Scientist: A binder for the methionine sulfoxide reductase MsrB has to cover exposed greasy side chains while accommodating the charges and loop backbone around them. Which side chains suit that mixture?

The target sequence: MSETKPPIERTEDEWKDILTPEEFRVLRKHGTESAGTSPLNEEKREGTFVCAGCGRPLFASDAKYESGTGWPSFYQPIEGGAVTTHKDRSLFMTRTEVRCAECDGHLGHVFPDGPQPTGLRYCMNGVAMDFEPQGE

The starting minibinder, 81 residues long: SEAEMIERFLAGILRLLAKEPKFAALRAELERRRGQLSPRDILAVFRRHAARSKDDDFHEMAMLMFYFVRMLERERREARQ

Computed backbone of the complex, before any changes:
């Protein structure tokens, strides 16, 4: 799938002014946080996981589930068009990268080993997202 | 057989890890325990090395190994049927 320009475009220097170093490393440089380190693993309240770079709603809490991996995991995005997918290569396989549709920030990867109803596991870096509780 | 399936999987992993000197300690542990590791043991080794590292490559390896080990375990169960 060809990449298109995202609705929000910023230079790397502009992103560095907005993002913490860890957010920048993940969202802009495709880093991966260590398993088990994100407090979002333990986040169980109703609400919305939004892109830490631009605030775009990405995942609803009702799609979050415990995967046993140590990364926040979801079986679907909050709506069609919230994320985009792209093939990339790892040491072992071609993977499906997931990016924020609004700012093109790297979020994580999606795997076909998830639960019903989708069979998909969106394996997300918690540092790439913020949580907005419902009713706050 | 199950043992052959695990050995082929591990042999492939070791060949890929040999391409990068930074994986030497991980590779050495897997080699030392070769023939003695279940799929879950292999995953545990990867996760332990990743937890001790700040290098994103180790974090990504652990992420991928979780997927691969789950797929291998599924194949083992299906082969027993």
């Amino acid at each position: 799938m060809s990449e298109t320009k995202p609705p929000i475009e910023r230079t790397e220097d502009e992103w560095k002014d907005i993002l913490t170093p860890e957010e920048f490393r993940v969202l802009r440089k495709h880093g991966t946080e260590s398993a088990g380190t994100s407090p979002l693993n333990e986040e169980k309240r109703e609400g919305t996981f939004v892109c830490a770079g631009c605030g775009r709603p990405l995942f609803a809490s009702d799609a979050k589930y415990e995967s046993g991996t140590g990364w926040p995991s979801f079986y679907q995005p909050i709506e069609g068009g919230a994320v985009t997918t792209h093939k990339d290569r790892s040491l072992f396989m071609t993977r499906t990268e997931v990016r924020c549709a609004e700012c093109d920030g790297h979020l994580g990867h999606v795997f076909p080993d998830g639960p019903q109803p989708t069979g998909l596991r969106y394996c997300m870096n918690g540092v790439a997202m913020d949580f907005e509780p419902q009713g706050e | 057989s199950e043992a052959e399936m695990i050995e082929r999987f591990l042999a492939g992993i070791l060949r890929l890890l040999a391409k990068e000197p930074k994986f030497a300690a991980l590779r050495a542990e897997l080699e030392r325990r070769r023939g003695q590791l279940s799929p879950r043991d292999i995953l545990a080794v990867f996760r332990r090395h990743a937890a001790r590292s700040k290098d994103d490559d180790f974090h990504e390896m652990a992420m991928l190994m979780f997927y691969f080990v789950r797929m291998l375990e599924r194949e083992r169960r299906e082969a027993r049927q």

Colleague: We can compare each variant of the binder with the running best. All structures and outcomes here are computed predictions, with nothing measured in a lab.

Scientist: Binder Leu64, in helix 4, rests against target Phe92, Met93, Arg95 and Phe111. If I can only afford variants that improve binding, does Leu64Asp qualify?

Colleague: It qualifies; predicted binding rises sharply, making this the running best. Asp64 keeps the Met93 contact, forms a salt bridge with Arg95 and hydrogen-bonds to target Ser90, probably satisfying polar groups that leucine cannot. Binder Leu17 and Phe46 also reach Phe92, and binder Phe23 meets target Leu91.

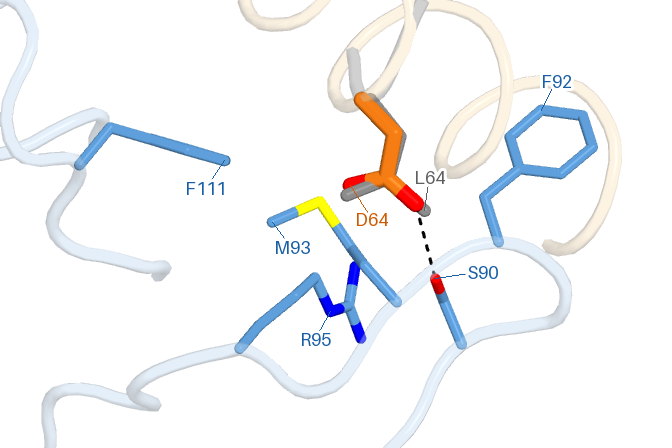
Leu64Asp is shown with the old side chain gray, the new one orange, and target residues including Ser90, Met93 and Arg95 blue. Dashes in these pictures mark polar contacts in a single prediction; the discussion ignores those that don't recur across predictions.

Scientist: In helix 1, binder Glu7 has no lasting contact, while Leu16 touches target Leu91 and Phe92. How does Glu7Asp with Leu16Pro rank against the running best?

Colleague: They look equivalent in the prediction, so neither swap stays. Asp7 remains free, and Pro16 keeps both contacts, which may be why a usual helix breaker is tolerated.

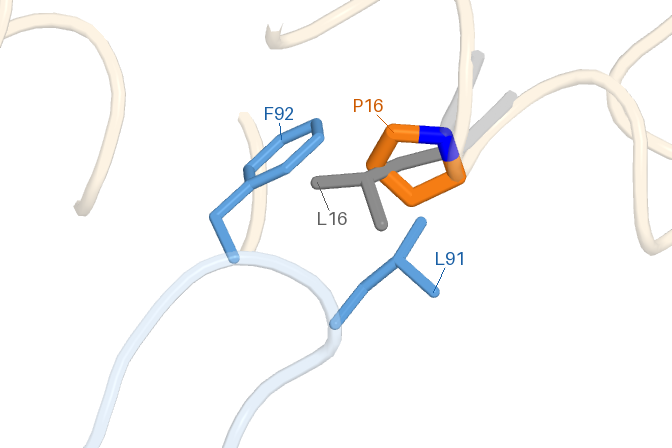
Leu16Pro is shown beside target Leu91 and Phe92.

Scientist: Binder His59, in helix 4, lies along target Thr32, Glu33 and Ser34, hydrogen-bonding to Thr32's backbone. Does His59Leu tighten or loosen the modelled complex?

Colleague: It loosens it greatly. Leu59 loses the hydrogen bond and the Glu33 contact, and binder Glu60 lets go of Thr32. This loop seems to want a polar partner.

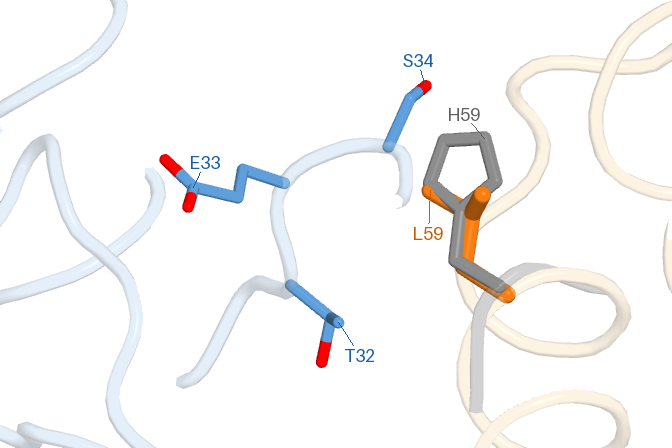
His59Leu is shown beside target Thr32, Glu33 and Ser34.

Scientist: Binder Met63 nestles against target Trp71, Phe111 and Cys123. Would Met63Pro strengthen the grip?

Colleague: No, the predicted grip is far weaker. Pro63 misses Cys123, and binder Asp56 and His59 lose hydrogen bonds to target Thr32's backbone, despite some new contacts nearby. Proline probably both underfills the site and distorts helix 4.

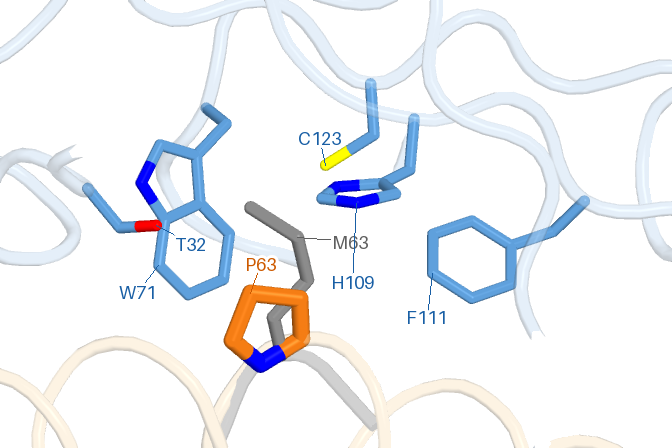
Met63Pro is shown with target Trp71, Phe111 and Cys123.

Scientist: Binder Glu60 hydrogen-bonds to target Thr32 and pairs with Arg95; binder Phe66 covers target Gly68 and Thr69. Does Glu60Tyr with Phe66Tyr earn a place in my budget?

Colleague: It doesn't; predicted binding falls steeply. Tyr60 trades its polar links for hydrogen bonds to target His106 and His30's backbone. Tyr66 leaves Gly68, bonds to target Ser67's backbone and touches Arg121. Either ring may fit poorly, but their effects can't be separated.

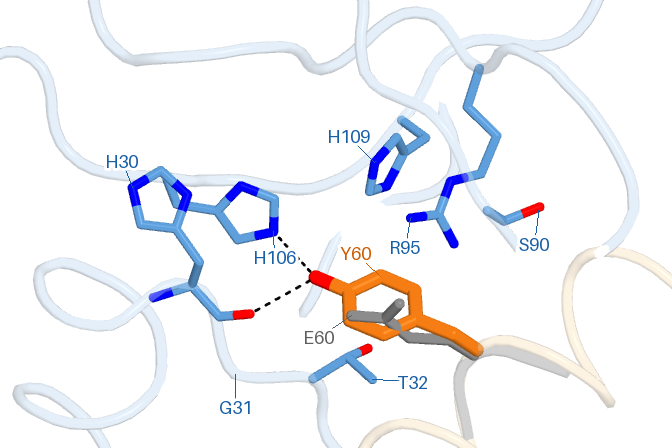
Glu60Tyr is shown with target His30, Thr32, Arg95 and His106.

Scientist: Binder Asp64 engages target Ser90, Met93 and Arg95. Which binds more strongly, Asp64Ser or the running best?

Colleague: The running best is predicted to. Ser64 only grazes those residues, with neither the salt bridge nor the hydrogen bond. Since leucine also trails aspartate, the carboxylate itself seems to matter.

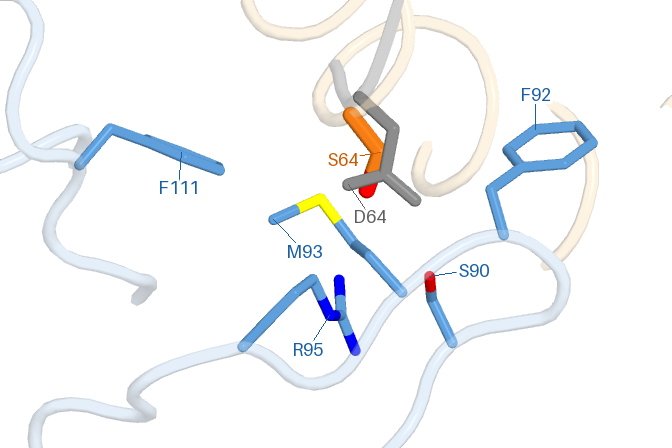
Asp64Ser is shown with target Ser90, Met93 and Arg95.

Scientist: Binder Arg47, in helix 3, hydrogen-bonds to target Thr69's backbone. Is the modelled complex tighter or looser with Arg47Tyr?

Colleague: Tighter, so the swap joins Asp64 in the running best. Tyr47 keeps that bond and settles against target Ala35 and Thr69, while binder Asp56 gains packing against target Thr32. The added surface contact likely explains the gain.

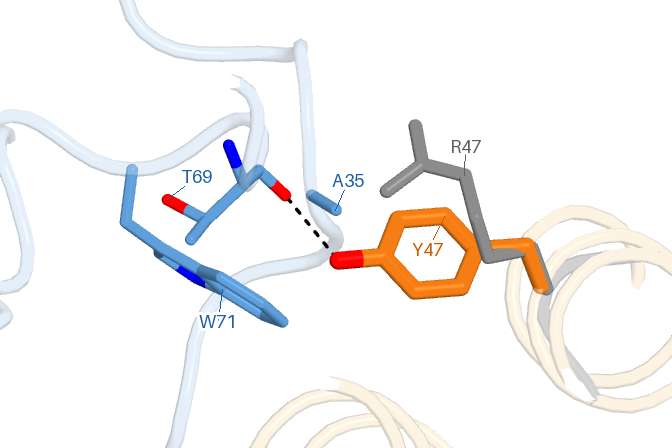
Arg47Tyr is shown with target Ala35, Thr69 and Trp71.

Scientist: Would Glu60Ala, replacing the binder's link to target Thr32 and Arg95, give a firmer hold?

Colleague: No, predicted binding stays roughly where it was, and Glu60 remains. Ala60 scarcely reaches either partner, suggesting that the glutamate's bonds bring little net benefit.

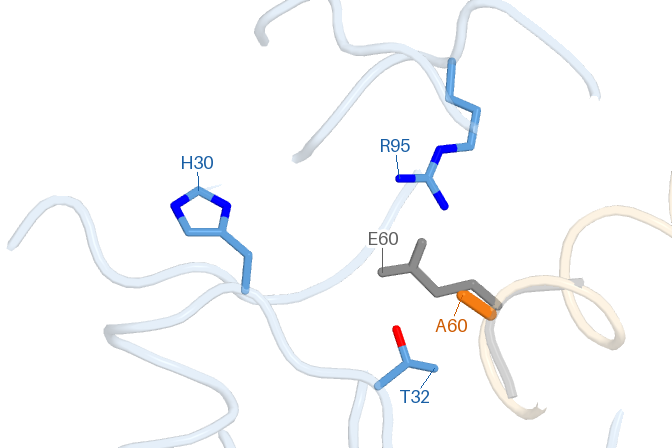
Glu60Ala is shown with target His30, Thr32 and Arg95.

Scientist: Binder Gly12, in helix 1, makes no persistent target contact. Does Gly12Gln qualify as an improvement?

Colleague: It doesn't; computed binding is flat. Gln12 finds no partner either, presumably because it lies outside the interface.

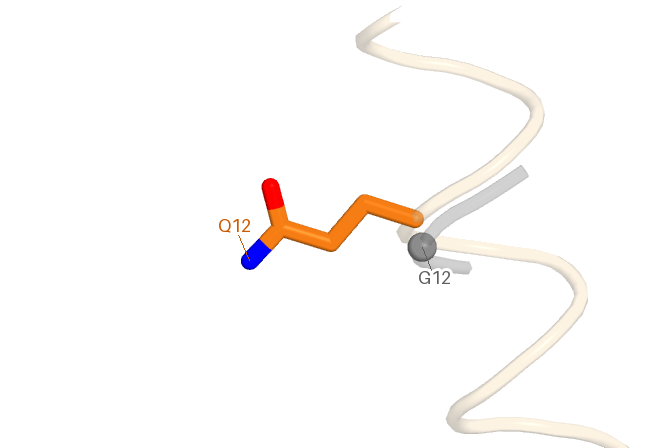
Gly12Gln is shown with no target residue close enough to draw.

Scientist: Back to binder His59, on target Thr32, Glu33 and Ser34. Rank His59Asn against the running best.

Colleague: Neither leads in the prediction, so histidine stays. Asn59 preserves those contacts and the backbone hydrogen bond, adding another to Ser34. Given leucine's result, polarity appears more important here than a ring.

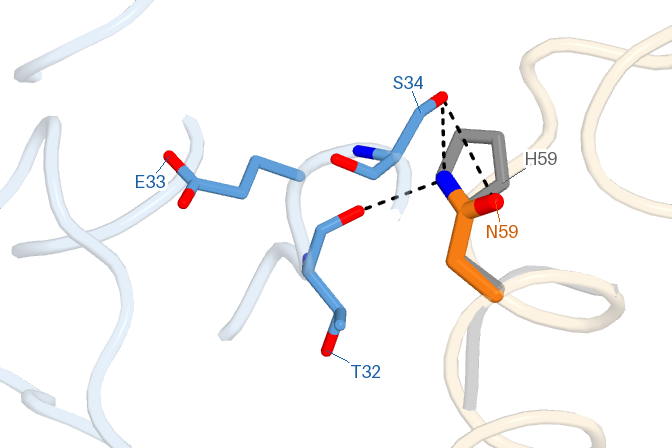
His59Asn is shown beside target Thr32, Glu33 and Ser34.

Scientist: Binder Leu17 and Met61 both touch target Phe92. Does Leu17Ile with Met61Val tighten or loosen the complex?

Colleague: Neither; modelled binding is unchanged. Both replacements still meet Phe92, though binder Leu16 slips off target Leu91. The pocket around Phe92 seems to accept different greasy shapes.

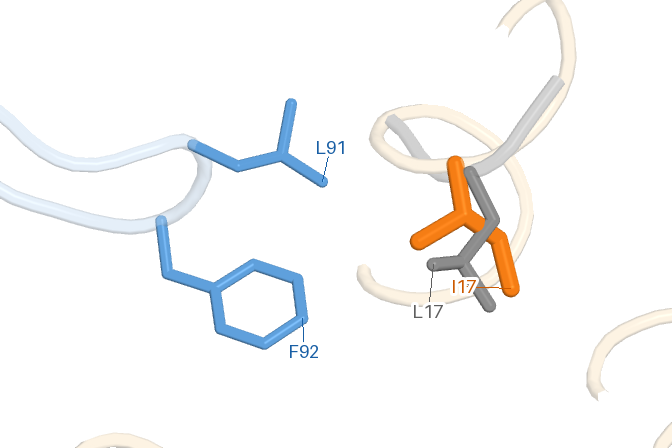
Leu17Ile is shown beside target Leu91 and Phe92.

Scientist: Binder Ala50, in helix 3, just brushes target Ser34. Would Ala50Glu improve the grip?

Colleague: No, the expected grip is about the same. Glu50 hydrogen-bonds to Ser34 and target Ala35's backbone, but binder His59 loses its bond to target Thr32, so the changes may cancel.

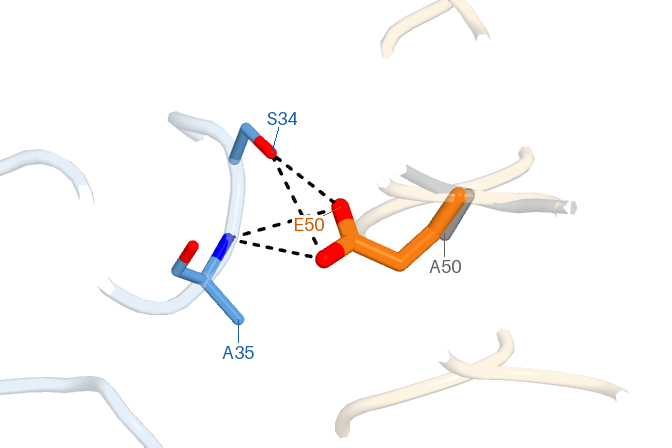
Ala50Glu is shown with target Ser34 and Ala35.

Scientist: Binder Tyr67 lies against target Met93, Phe111, Pro112 and Asp113. Is Tyr67Phe worth paying for?

Colleague: It isn't; predicted binding is level. Phe67 keeps the same neighbours, so the ring probably does the work without needing the hydroxyl.

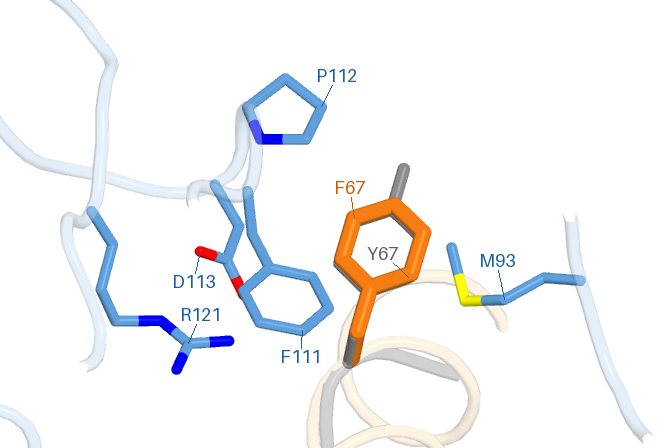
Tyr67Phe is shown with target Met93, Phe111, Pro112 and Asp113.

Scientist: Binder His59 bonds to target Thr32, and binder Phe66 covers target Gly68 and Thr69. Where does His59Trp with Phe66Arg rank?

Colleague: The running best is predicted to bind far more strongly. Trp59 leaves Thr32, contacting target Ser34, Ala35 and Trp71, while Arg66 exchanges packing on Gly68 for a backbone hydrogen bond. Binder Tyr47 loses packing on Thr69, and binder Arg70 its bond to target Asp113's backbone. Either swap could be responsible.

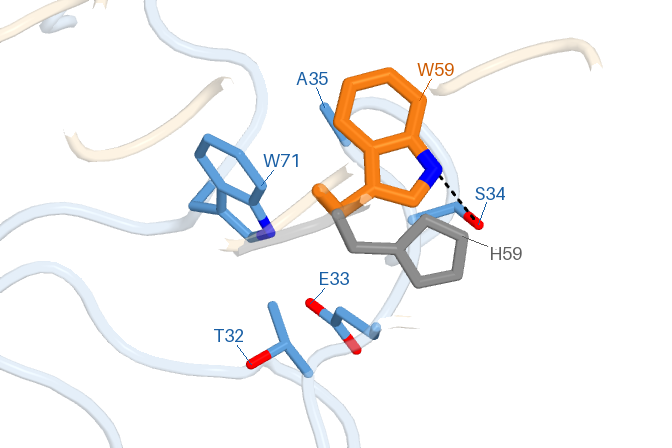
His59Trp is shown with target Thr32, Ser34, Ala35 and Trp71.

Scientist: Binder Ile13 touches target Phe92. Does Ile13Tyr, together with Phe66Glu over target Gly68 and Thr69, tighten or loosen the modelled complex?

Colleague: It loosens it markedly. Tyr13 still meets Phe92, but Glu66 loses Gly68, and binder Tyr47 and Arg70 suffer the same losses as in the previous variant. That points toward position 66, although neither swap is isolated.

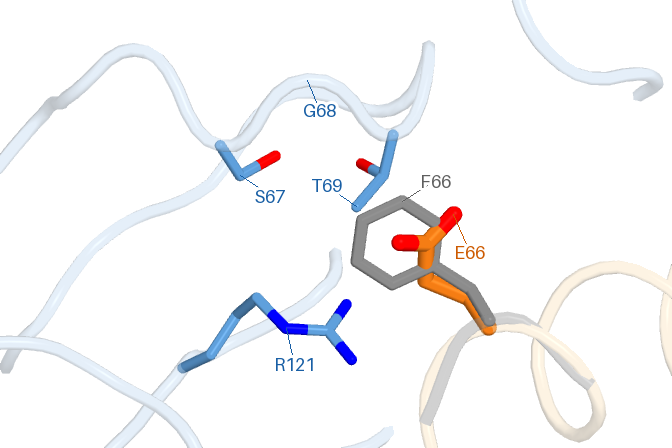
Phe66Glu is shown with target Ser67, Gly68, Thr69 and Arg121.

Scientist: Would Ala50Leu, where the binder skims target Ser34, strengthen the hold?

Colleague: No, it greatly weakens the predicted hold. Leu50 has no stable target contact; binder Asp56 loses packing on target Thr32, and binder His59 gains a bond to Ser34. These small shifts don't explain so large a drop.

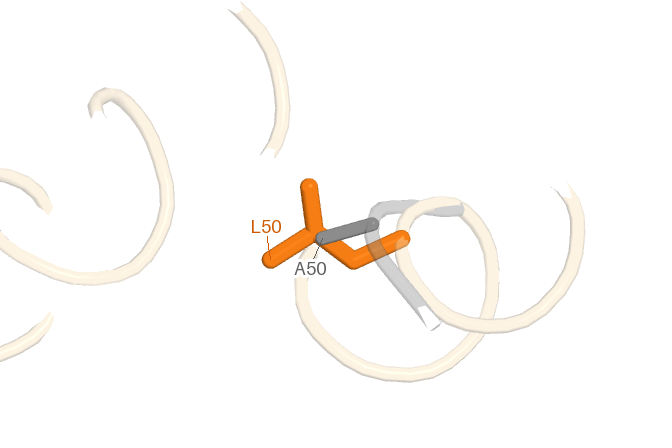
Ala50Leu is shown with no target residue near enough to draw.

Scientist: Binder Glu60 still engages target Thr32 and Arg95. Does Glu60Arg make the cut for better binding?

Colleague: It doesn't; computed binding is flat. Arg60 touches Thr32 and hydrogen-bonds to target His30's backbone, while sitting near the similarly charged Arg95. Again, this position's salt bridge looks dispensable.

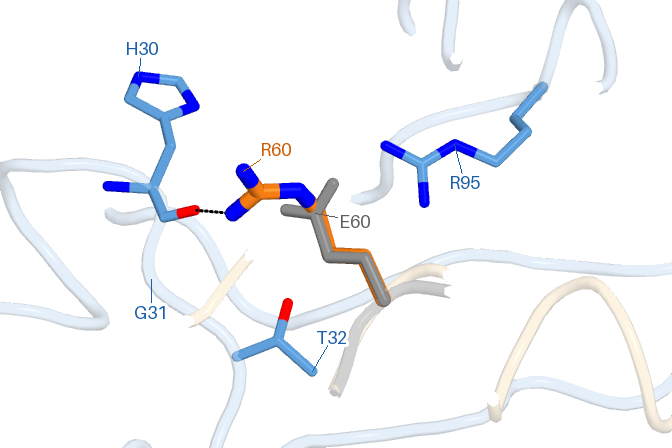
Glu60Arg is shown with target His30, Thr32 and Arg95.

Scientist: Binder Phe68 presses on target Phe92 and Met93. How does Phe68Leu rank when combined with Glu60Ala, opposite target Thr32 and Arg95?

Colleague: The variant appears stronger in the prediction, and both swaps enter the running best. Leu68 keeps both partners, while Ala60 makes only glancing contact. Glu60Ala alone is neutral, so the gain may come from leucine's fit or from the combination; the contacts don't settle it.

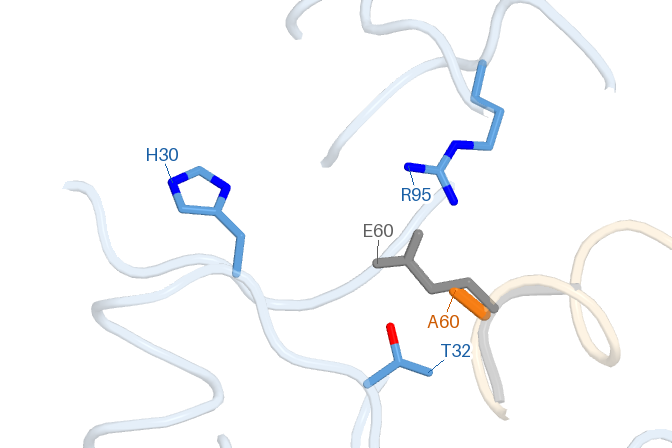
Glu60Ala is shown beside target His30, Thr32 and Arg95.

Scientist: Binder Tyr47 touches target Ala35 and Thr69 and bonds to Thr69's backbone. Does Tyr47Phe tighten or loosen the complex?

Colleague: Neither; modelled binding is unchanged, so tyrosine stays. Phe47 keeps Ala35 and exchanges Thr69 for target Trp71. Ring packing may compensate for the missing hydrogen bond.

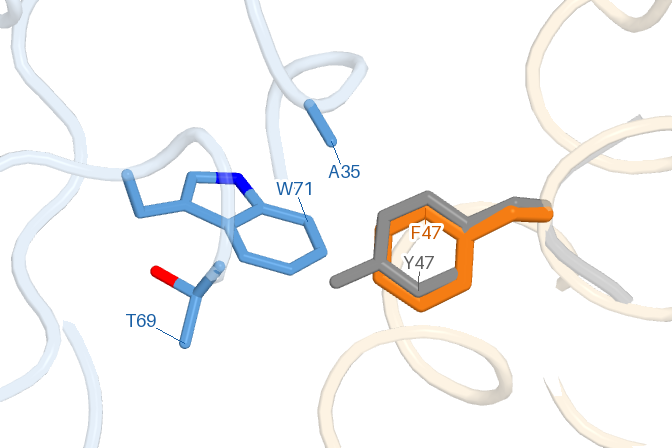
Tyr47Phe is shown with target Ala35, Thr69 and Trp71.

Scientist: Which design is best overall?

Colleague: The one carrying Arg47Tyr, Glu60Ala, Leu64Asp and Phe68Leu, which has a confidently modelled interface and is predicted to bind far better than the start.

Its sequence: SEAEMIERFLAGILRLLAKEPKFAALRAELERRRGQLSPRDILAVFYRHAARSKDDDFHAMAMDMFYLVRMLERERREARQ

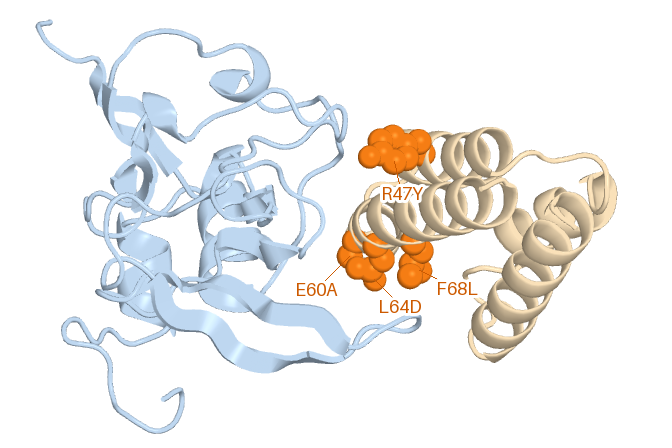
The whole final complex is shown with the target pale blue, the binder pale orange, and side chains that differ from the start as orange spheres.

Scientist: So what does this target want from a binder?

Colleague: The predictions favor an interface carried by helix 4, with aspartate at 64 facing target Ser90 and Arg95, methionine at 63 against target Trp71, Phe111 and Cys123, and histidine or asparagine at 59 along the target's Thr32 loop. Aromatic rings suit binder positions 47 and 67. Greasy side chains at 13, 16, 17, 46, 61, 65 and 68 enclose target Phe92, with leucine at 68 favored alongside alanine at 60.

They disfavor leucine at 50, 59 or 64, serine at 64 and proline at 63. Keeping binder Phe66 looks prudent: every variant replacing it is predicted to bind much worse, though each also carries another swap.